# Mutations in a nanobody designed against human TLR5

Target, from human Toll-like receptor 5 (TLR5): YKYDAYLCFSSKDFTWVQNALLKHLDTQYSDQNRFNLCFEERDFVPGENRIANIQDAIWNSRKIVCLVSRHFLRDGWCLEAFSYAQGRCLSDLNSALIMVVVGSLSQYQLMKHQSIRGFVQKQQYLRWPEDLQDVGWFLHKLSQQI

Starting nanobody (both chains numbered sequentially): EVQLVESGGGLVQPGGSLRLSCAASGFTFSDYAMGWFRQAPGQEREFVALISWSGGSTDYSDSAKGRFTISRDNAKNTVYLQMNSLKPEDTGVYFCAAVEYIYTSPSDYDYWGQGTQVTVSS

Computed backbone of the complex, before any changes:
């Protein structure tokens, strides 16, 4: 694989993703970080078809991390990417898709979205903590799953 | 239109108390974590306190711990900062701010108030 993980998120979440995740996980942000990550704002080919970039990112990455926020759930491309990544996971014995819930989204609110319902029903997701003191533990947990 | 309106600032003697309020409108208040920041002249905004969207978790800067208490009333769309044992170094403009996800960086906050002046001097 070209990448350890593809981070799939809404462009509206980019500032948070950069400050909370990329600065701590991505090797291009620090040589002390562990992972070679892929994300749209840096790694997609300008002028190329967006679907093709998403599909290439999914096939070229060992893991797919979907950062499910309210913005993610309102973005048809993010939901398409989630569904496509699920298809790859079903063809592999290893779980490649990591779902992370971000923000004040209840299980009831998540269950309204067919694309993610299977993960939500099985509680197969991590949740960005409500308590700031738990952020370090969360980053460790996410790193173990990547 | 999103609005965050701070009130309750003023002039107070050292050792005194103030209670700041921030009234929110134009967004779903219970979906947002709320923070207080302060800024002295010629300095960057600094984190003071944070409360989660449910009110179940709070965090404070080292300078605020033990003296300040953040709280919220989701029925009134209002966040509060109770400031006790005030010191001259607490002087500055206090801003309330809203963010969807827990973090302390000012660049992550979606909405900001205009600020209210707090002056601690004899």
């Amino acid at each position: 694989y070209k990448y350890d993980a593809y981070l799939c998120f809404s462009s509206k979440d980019f500032t948070w993703v950069q400050n909370a995740l990329l600065k701590h996980l991505d090797t291009q942000y620090s040589d002390q970080n562990r992972f070679n990550l892929c994300f749209e704002e840096r790694d997609f080919v300008p002028g190329e078809n967006r679907i093709a970039n998403i599909q290439d990112a999914i096939w070229n990455s060992r893991k797919i991390v979907c950062l499910v926020s309210r913005h993610f759930l309102r973005d048809g491309w993010c939901l398409e990417a989630f569904s496509y990544a699920q298809g790859r996971c079903l063809s592999d014995l290893n779980s490649a898709l990591i779902m992370v819930v971000v923000g004040s989204l209840s299980q009831y609110q998540l269950m309204k979205h067919q694309s993610i319902r299977g993960f939500v029903q099985k509680q197969q997701y991590l949740r960005w903590p409500e308590d700031l003191q738990d952020v370090g533990w969360f980053l460790h947990k996410l790193s173990q799953q990547i | 239109e999103v609005q965050l309106v701070e009130s309750g600032g003023g002039l107070v003697q050292p050792g005194g108390s103030l209670r700041l309020s921030c009234a929110a409108s134009g967004f779903t208040f219970s979906d947002y974590a709320m923070g207080w920041f302060r800024q002295a002249p010629g300095q960057e905004r600094e984190f003071v306190a944070l409360i989660s969207w449910s009110g179940g978790s709070t965090d404070y800067s080292d300078s605020a711990k033990g003296r300040f208490t953040i709280s919220r009333d989701n029925a009134k769309n209002t966040v509060y900062l109770q400031m006790n044992s005030l010191k001259p170094e607490d002087t500055g403009v206090y801003f309330c701010a809203a963010v969807e996800y827990i973090y302390t960086s000012p660049s992550d906050y979606d909405y900001w108030g205009q600020g209210t002046q707090v002056t601690v001097s004899s």

All structures and effects on binding were computed from models of the interface, and none was measured.

1. T104D/P106S/S107E/D108T in CDR3 increased predicted affinity, and this design became the parent. S107 and D108 had both hydrogen-bonded to target N19. Now E107 formed a salt bridge with target K23, and T108 rested against target W16 and N19. Position 104 stayed on target L132, while 106 had no stable partner before or after. The gain could not be assigned to any one mutation.

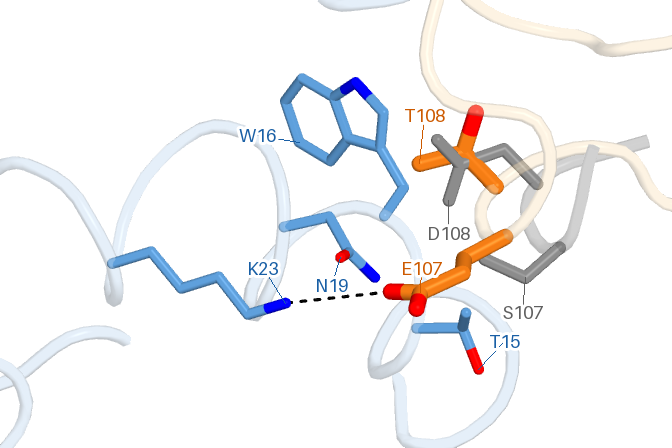
D108T and S107E beside target T15, W16, N19 and K23, with old side chains in gray, new ones in orange and target residues in blue. The close-ups each come from a single predicted structure, whose polar contacts are dashed; some don't hold up in repeat predictions, and the text doesn't count them.

2. With E100T/E107G in CDR3, computed binding went down sharply, and the parent was kept. E100 had made a salt bridge to target R70 and a hydrogen bond to target H71, while E107 had paired with target K23. Neither replacement held on to the target. Losing these interactions apparently outweighed any relief from removing the charge of E100 near acidic target D13.

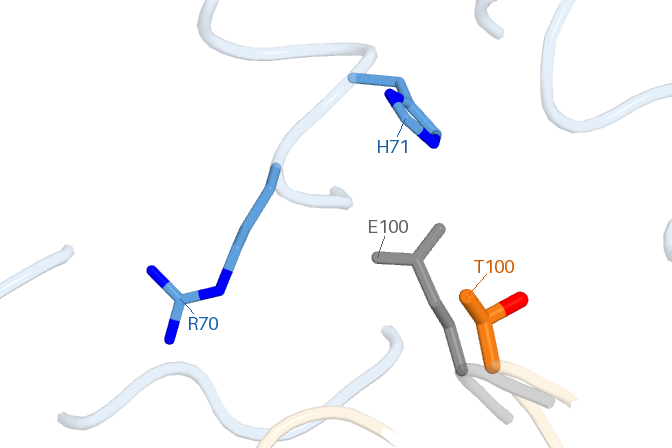
E100T with target R70 and H71.

3. E107G/T108Q was predicted to bind more tightly and was carried forward. G107 gave up the salt bridge to target K23, and Q108 only grazed target T15 and N19. Elsewhere, the S54 backbone gained a hydrogen bond to target E130, and Y103 gained one to target N19. The local contacts did not explain the gain, but the K23 bridge looked dispensable, suggesting that E100T had caused the loss in step 2.

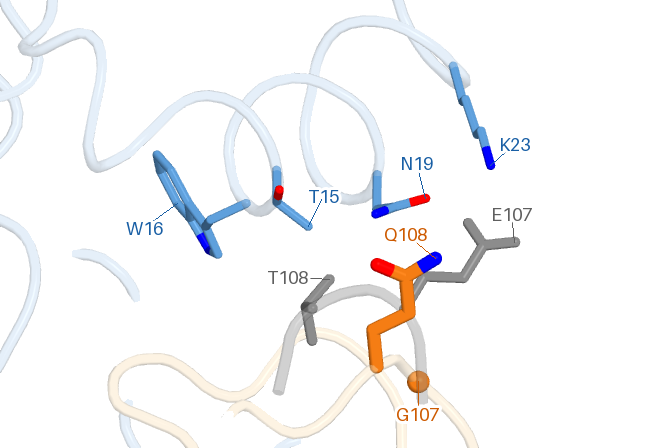
T108Q and E107G with target T15, W16, N19 and K23.

4. S30D/Q108T left predicted affinity about the same, so the parent stayed. In CDR1, serine and aspartate at position 30 both merely brushed target S104. T108 lost the faint contacts that glutamine had made with target T15 and N19. Both positions seemed peripheral in this design.

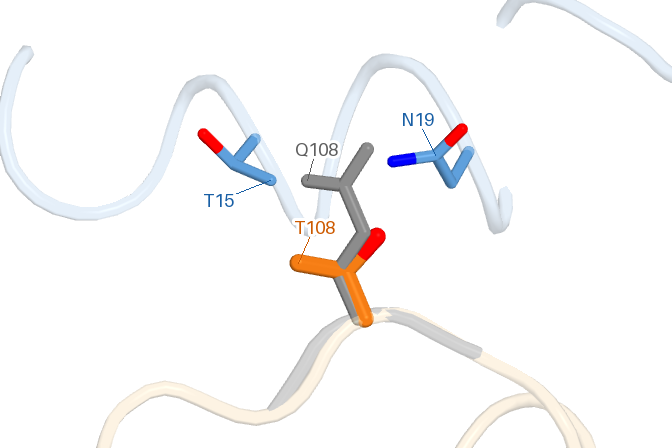
Q108T with target T15 and N19.

5. W53R/Y103I was predicted to diminish binding greatly and was dropped. In CDR2, R53 kept tryptophan's contacts with target S104 and E130, adding a salt bridge to E130 and a hydrogen bond to the target G103 backbone. However, it lay near positively charged target R127, and binder S52 lost its hold on E130. In CDR3, I103 still covered target W16, N19 and A20 but lacked tyrosine's hydrogen bond to N19. Either aromatic replacement could have been costly.

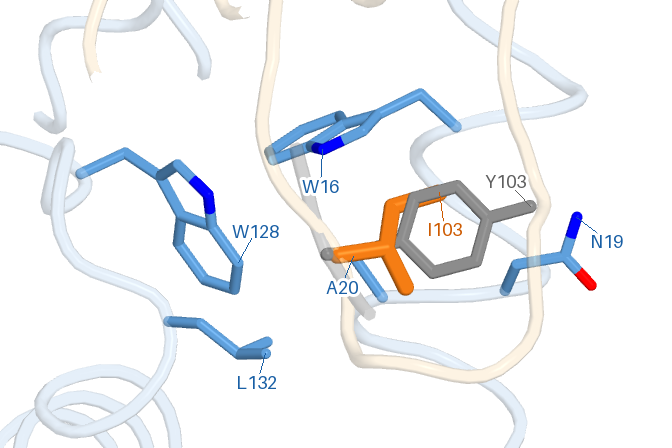
Y103I with target W16, N19, A20, W128 and L132.

6. Predicted affinity decreased with W53R/Q108T, and the parent was retained. R53 again bonded to target E130 and the G103 backbone, while binder E100 lost its hydrogen bond to target H71. Position 108 remained marginal. Since Q108T had been part of a neutral pair in step 4, W53R was the likelier cause. A broad ring may suit the surface at target S104 and E130 better than a flexible, charged chain.

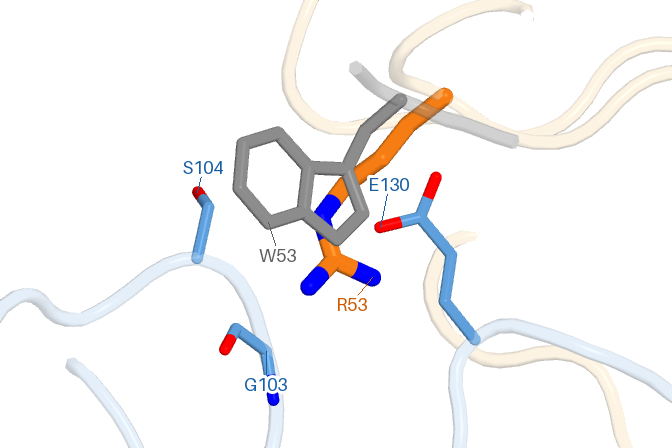
W53R with target G103, S104 and E130.

7. The S54R/Q108T variant was predicted to bind more weakly and was set aside. S54 in CDR2 had hydrogen-bonded to target E130 through both backbone and side chain, and arginine replaced that arrangement with a salt bridge. T108 lay against target T15. As in step 6, offering E130 a positive charge brought no evident benefit, perhaps because short, well-placed hydrogen bond donors already served the carboxylate.

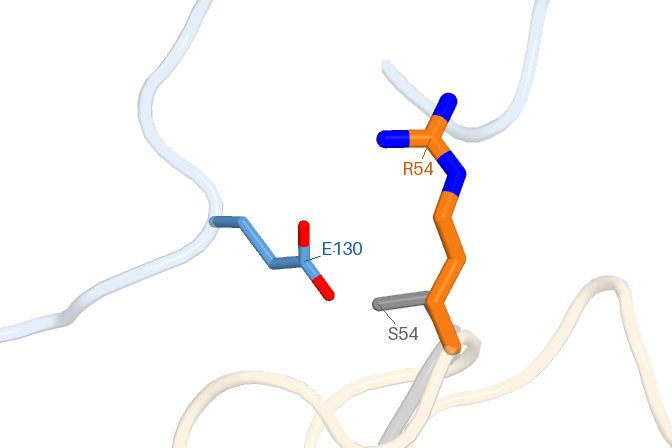
S54R with target E130.

8. Computed binding went up with A33H/Q108T, which became the parent. A33 in CDR1 had made no lasting contact, whereas histidine just reached target E130. T108 lost touch with the target, and binder Y101 gained contact with target S69. Earlier pairs containing Q108T had brought no gain, so the larger side chain at 33 was the more plausible contributor, although so light a contact hardly explained the result.

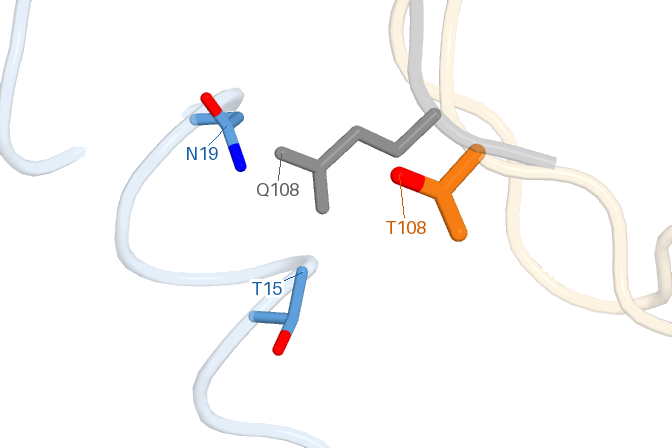
Q108T with target T15 and N19.

9. H33A/Y101W caused a large decrease in predicted affinity and was not kept. Y101 in CDR3 had nestled among target W16, S69, V102 and G103 and hydrogen-bonded to the target R70 backbone. Tryptophan retained only the W16 and V102 contacts, suggesting that its larger ring, with no hydroxyl, fitted poorly. H33A also removed the light contact with target E130 and may have shared in the loss.

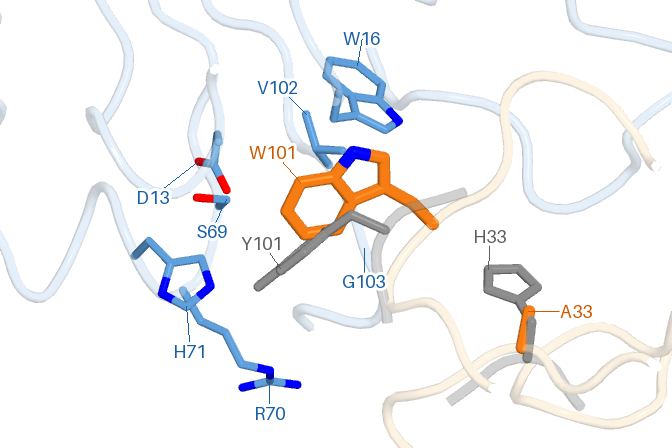
Y101W and H33A with target D13, W16, S69, R70, H71, V102 and G103.

10. H33A/Y103F was predicted to bind far more weakly, leaving the parent in place. Phenylalanine lay against target W16, N19 and A20 just as tyrosine had. A33 no longer reached target E130, and binder Y101 lost contact with target S69. These modest changes did not account for the size of the drop, and any role of the Y103 hydroxyl could not be separated from that of H33.

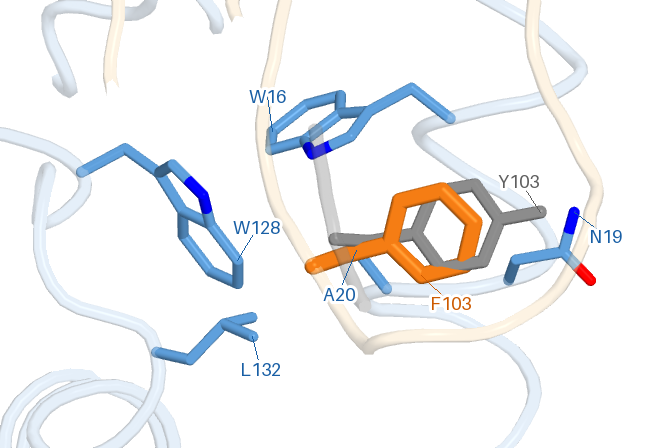
Y103F with target W16, N19, A20, W128 and L132.

11. With H33A/S52T, computed binding went down, and the parent stood. T52 in CDR2 preserved serine's hydrogen bond and close contact with target E130, while A33 fell short of that residue. Binder E100 also lost its salt bridge to target R70. H33A was common to steps 9 through 11 and might have explained this loss alone, so the effect of the extra methyl group at 52 remained uncertain.

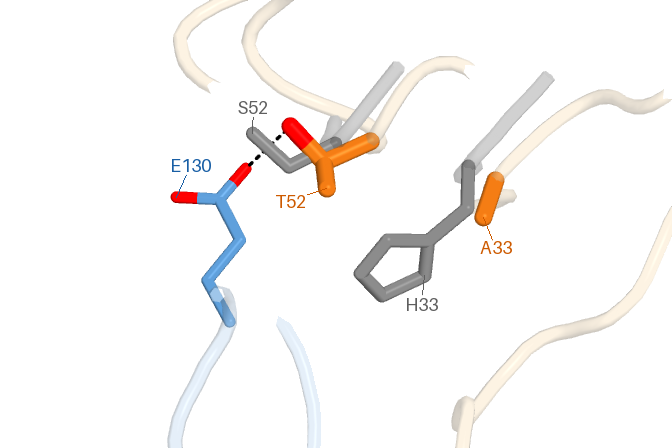
S52T and H33A with target E130.

12. H33Y/D104E was predicted to boost binding and became the parent. Where histidine had only skimmed target E130, tyrosine pressed against it and hydrogen-bonded to the backbone of target P129 and E130. Binder position 104 touched target L132 lightly with either acid. The contacts pointed to Y33, whose ring and hydroxyl could supply both packing and polar bonding along this loop, though it was not tested alone.

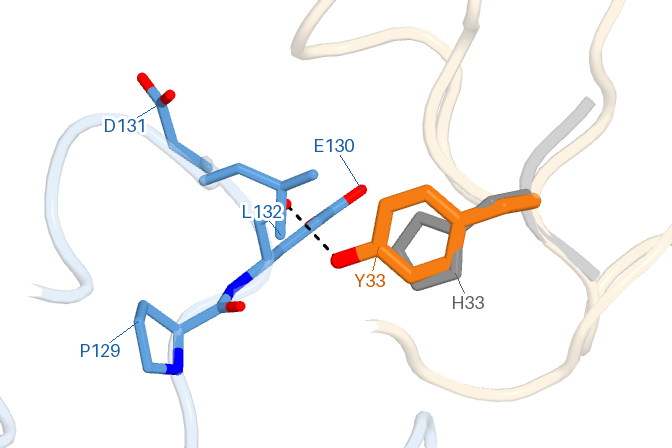
H33Y with target P129, E130, D131 and L132.

13. Predicted affinity decreased steeply with Y33A/A98R/E104D, and the mutations were discarded. Alanine removed all of tyrosine's interactions with target P129 and E130. Position 98, at the base of CDR3, made no consistent target contact as alanine or arginine, and D104 still brushed target L132. Losing Y33 was the most visible cause, but a bulky charge at 98 could also have disturbed the nanobody's own loop.

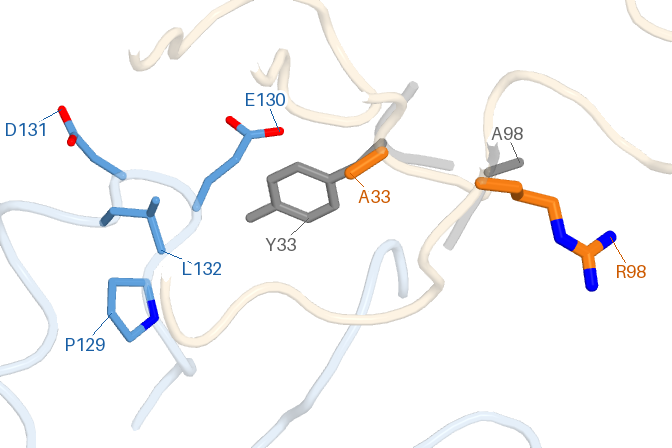
Y33A and A98R with target P129, E130, D131 and L132.

14. I102A in CDR3 slightly increased predicted affinity and was carried forward. Alanine kept the backbone hydrogen bond to target W128 and the contact with target L132, and its backbone gained a bond to target W16. Neighboring Y101 exchanged its interactions with target D13 for a hydrogen bond to the target R70 backbone. The smaller side chain may have let the main chain settle more favorably against the target.

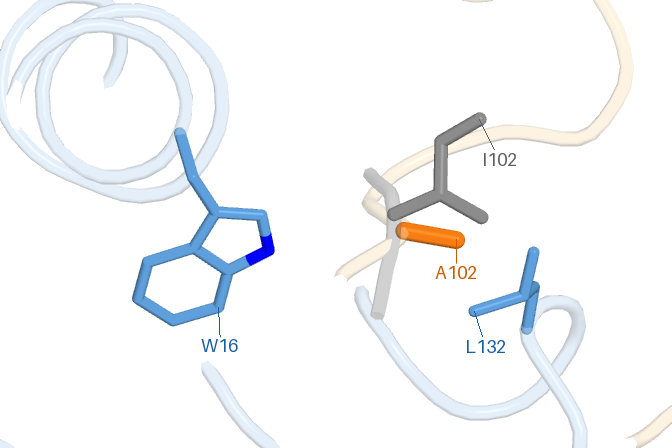
I102A with target W16 and L132.

15. Y33A/A102R/E104D sent computed binding far down, so the parent remained. A33 lost the contacts with target E130 and L132. R102 kept its backbone bond to target W128 but lost the bond to W16 and the contact with L132, while position 104 changed little. A long, charged chain seemed ill suited to these nonpolar neighbors, although the removal of Y33 could have accounted for much of the decline.

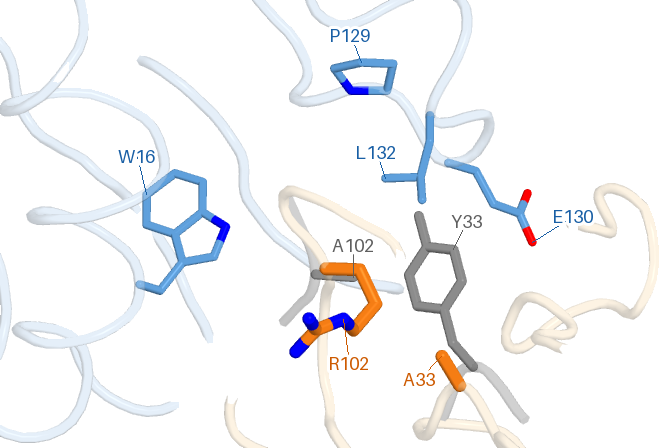
A102R and Y33A with target W16, P129, E130 and L132.

16. W53L/S54K/Y103V was predicted to bind much more weakly and was rejected. L53 kept only a glancing contact with target S104, and K54 lost serine's hydrogen bonds to target E130. V103 scarcely reached target W16 and L132, where tyrosine had covered W16, N19 and A20. The nanobody shifted on the target, and Y33 also let go of E130. Weakening CDR2 and CDR3 contacts together probably left too little to hold the original orientation.

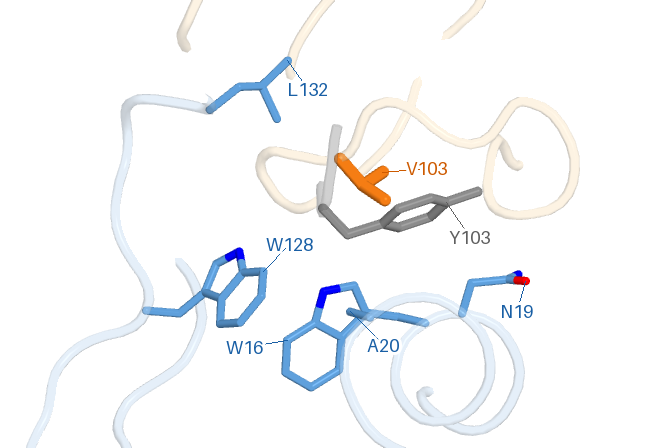
Y103V with target W16, N19, A20, W128 and L132.

17. Computed binding was essentially unchanged by D31Y/A102I, and the parent was kept. In CDR1, D31 had formed a salt bridge with target R70 and a hydrogen bond with target S104, whereas tyrosine leaned against R70. I102 lost the backbone bond to target W16. Given the small effect at 102 in step 14, position 31 appeared tolerant, with ring packing perhaps standing in for the charge pair.

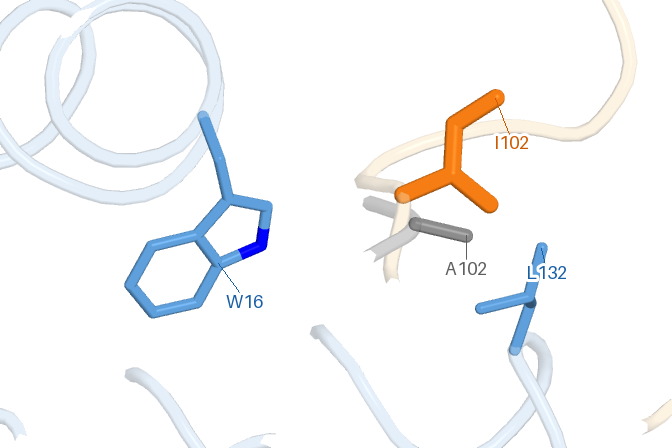
A102I with target W16 and L132.

18. Y33R/A102I/E104D was predicted to diminish binding severely and was not adopted. R33 contacted target E130 and hydrogen-bonded to the P129 and E130 backbone, but it lacked tyrosine's contact with target L132, and binder S54 lost its backbone bond to E130. I102 again lost the bond to target W16, and D104 stayed marginal. Because the choice at 102 had mattered only slightly, Y33R was the leading suspect, suggesting that hydrogen bonds could not replace the ring. A contribution from E104D was not excluded.

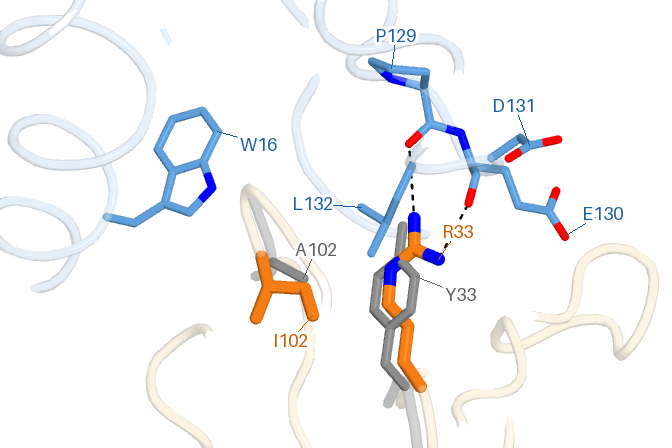
Y33R and A102I with target W16, P129, E130, D131 and L132.

The best design came from step 14 and differed from the start by A33Y/I102A/T104E/P106S/S107G/D108T. It was predicted to bind far more tightly than the starting nanobody, and its interface was modelled with confidence.

Final sequence: EVQLVESGGGLVQPGGSLRLSCAASGFTFSDYYMGWFRQAPGQEREFVALISWSGGSTDYSDSAKGRFTISRDNAKNTVYLQMNSLKPEDTGVYFCAAVEYAYESSGTYDYWGQGTQVTVSS

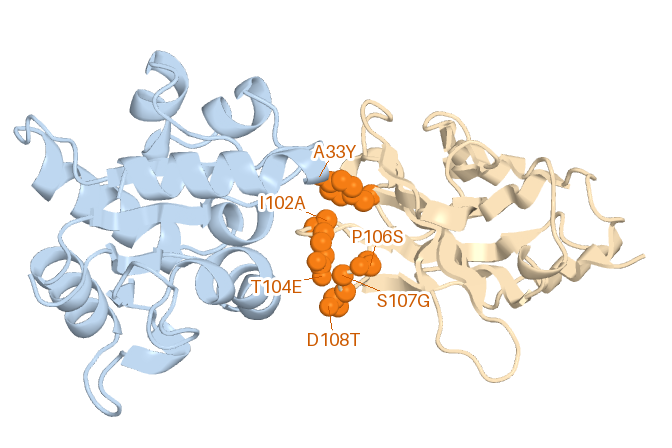
The final complex, with the target in pale blue, the nanobody in pale orange and side chains that differ from the start as orange spheres.

The predictions favored a binder that surrounded target E130 with aromatic rings and small hydrogen bond donors: tyrosine at 33, tryptophan at 53 and serines at 52 and 54. In CDR3, they favored Y101 among target W16, S69, H71, V102 and G103, and Y103 on the target helix bearing W16, N19 and A20. Between these tyrosines, alanine at 102 had a slight edge over isoleucine, with its backbone bonded to target W16 and W128. An acid at binder 100, near target R70, appeared worth keeping. Binder positions 30, 31, 107 and 108 seemed more forgiving, and the value of the mutations at 104 and 106 was never isolated.

The predictions disfavored designs that placed a positive charge at binder 33, 53, 54 or 102, even when it formed a salt bridge with target E130. They also disfavored designs that returned 33 to alanine, enlarged Y101 to tryptophan, or replaced Y103 with phenylalanine, isoleucine or valine. All of these came with other mutations, so their individual costs were inferred. Overall, close aromatic fit and well-placed hydrogen bonds appeared to do more for predicted affinity than added charge pairs.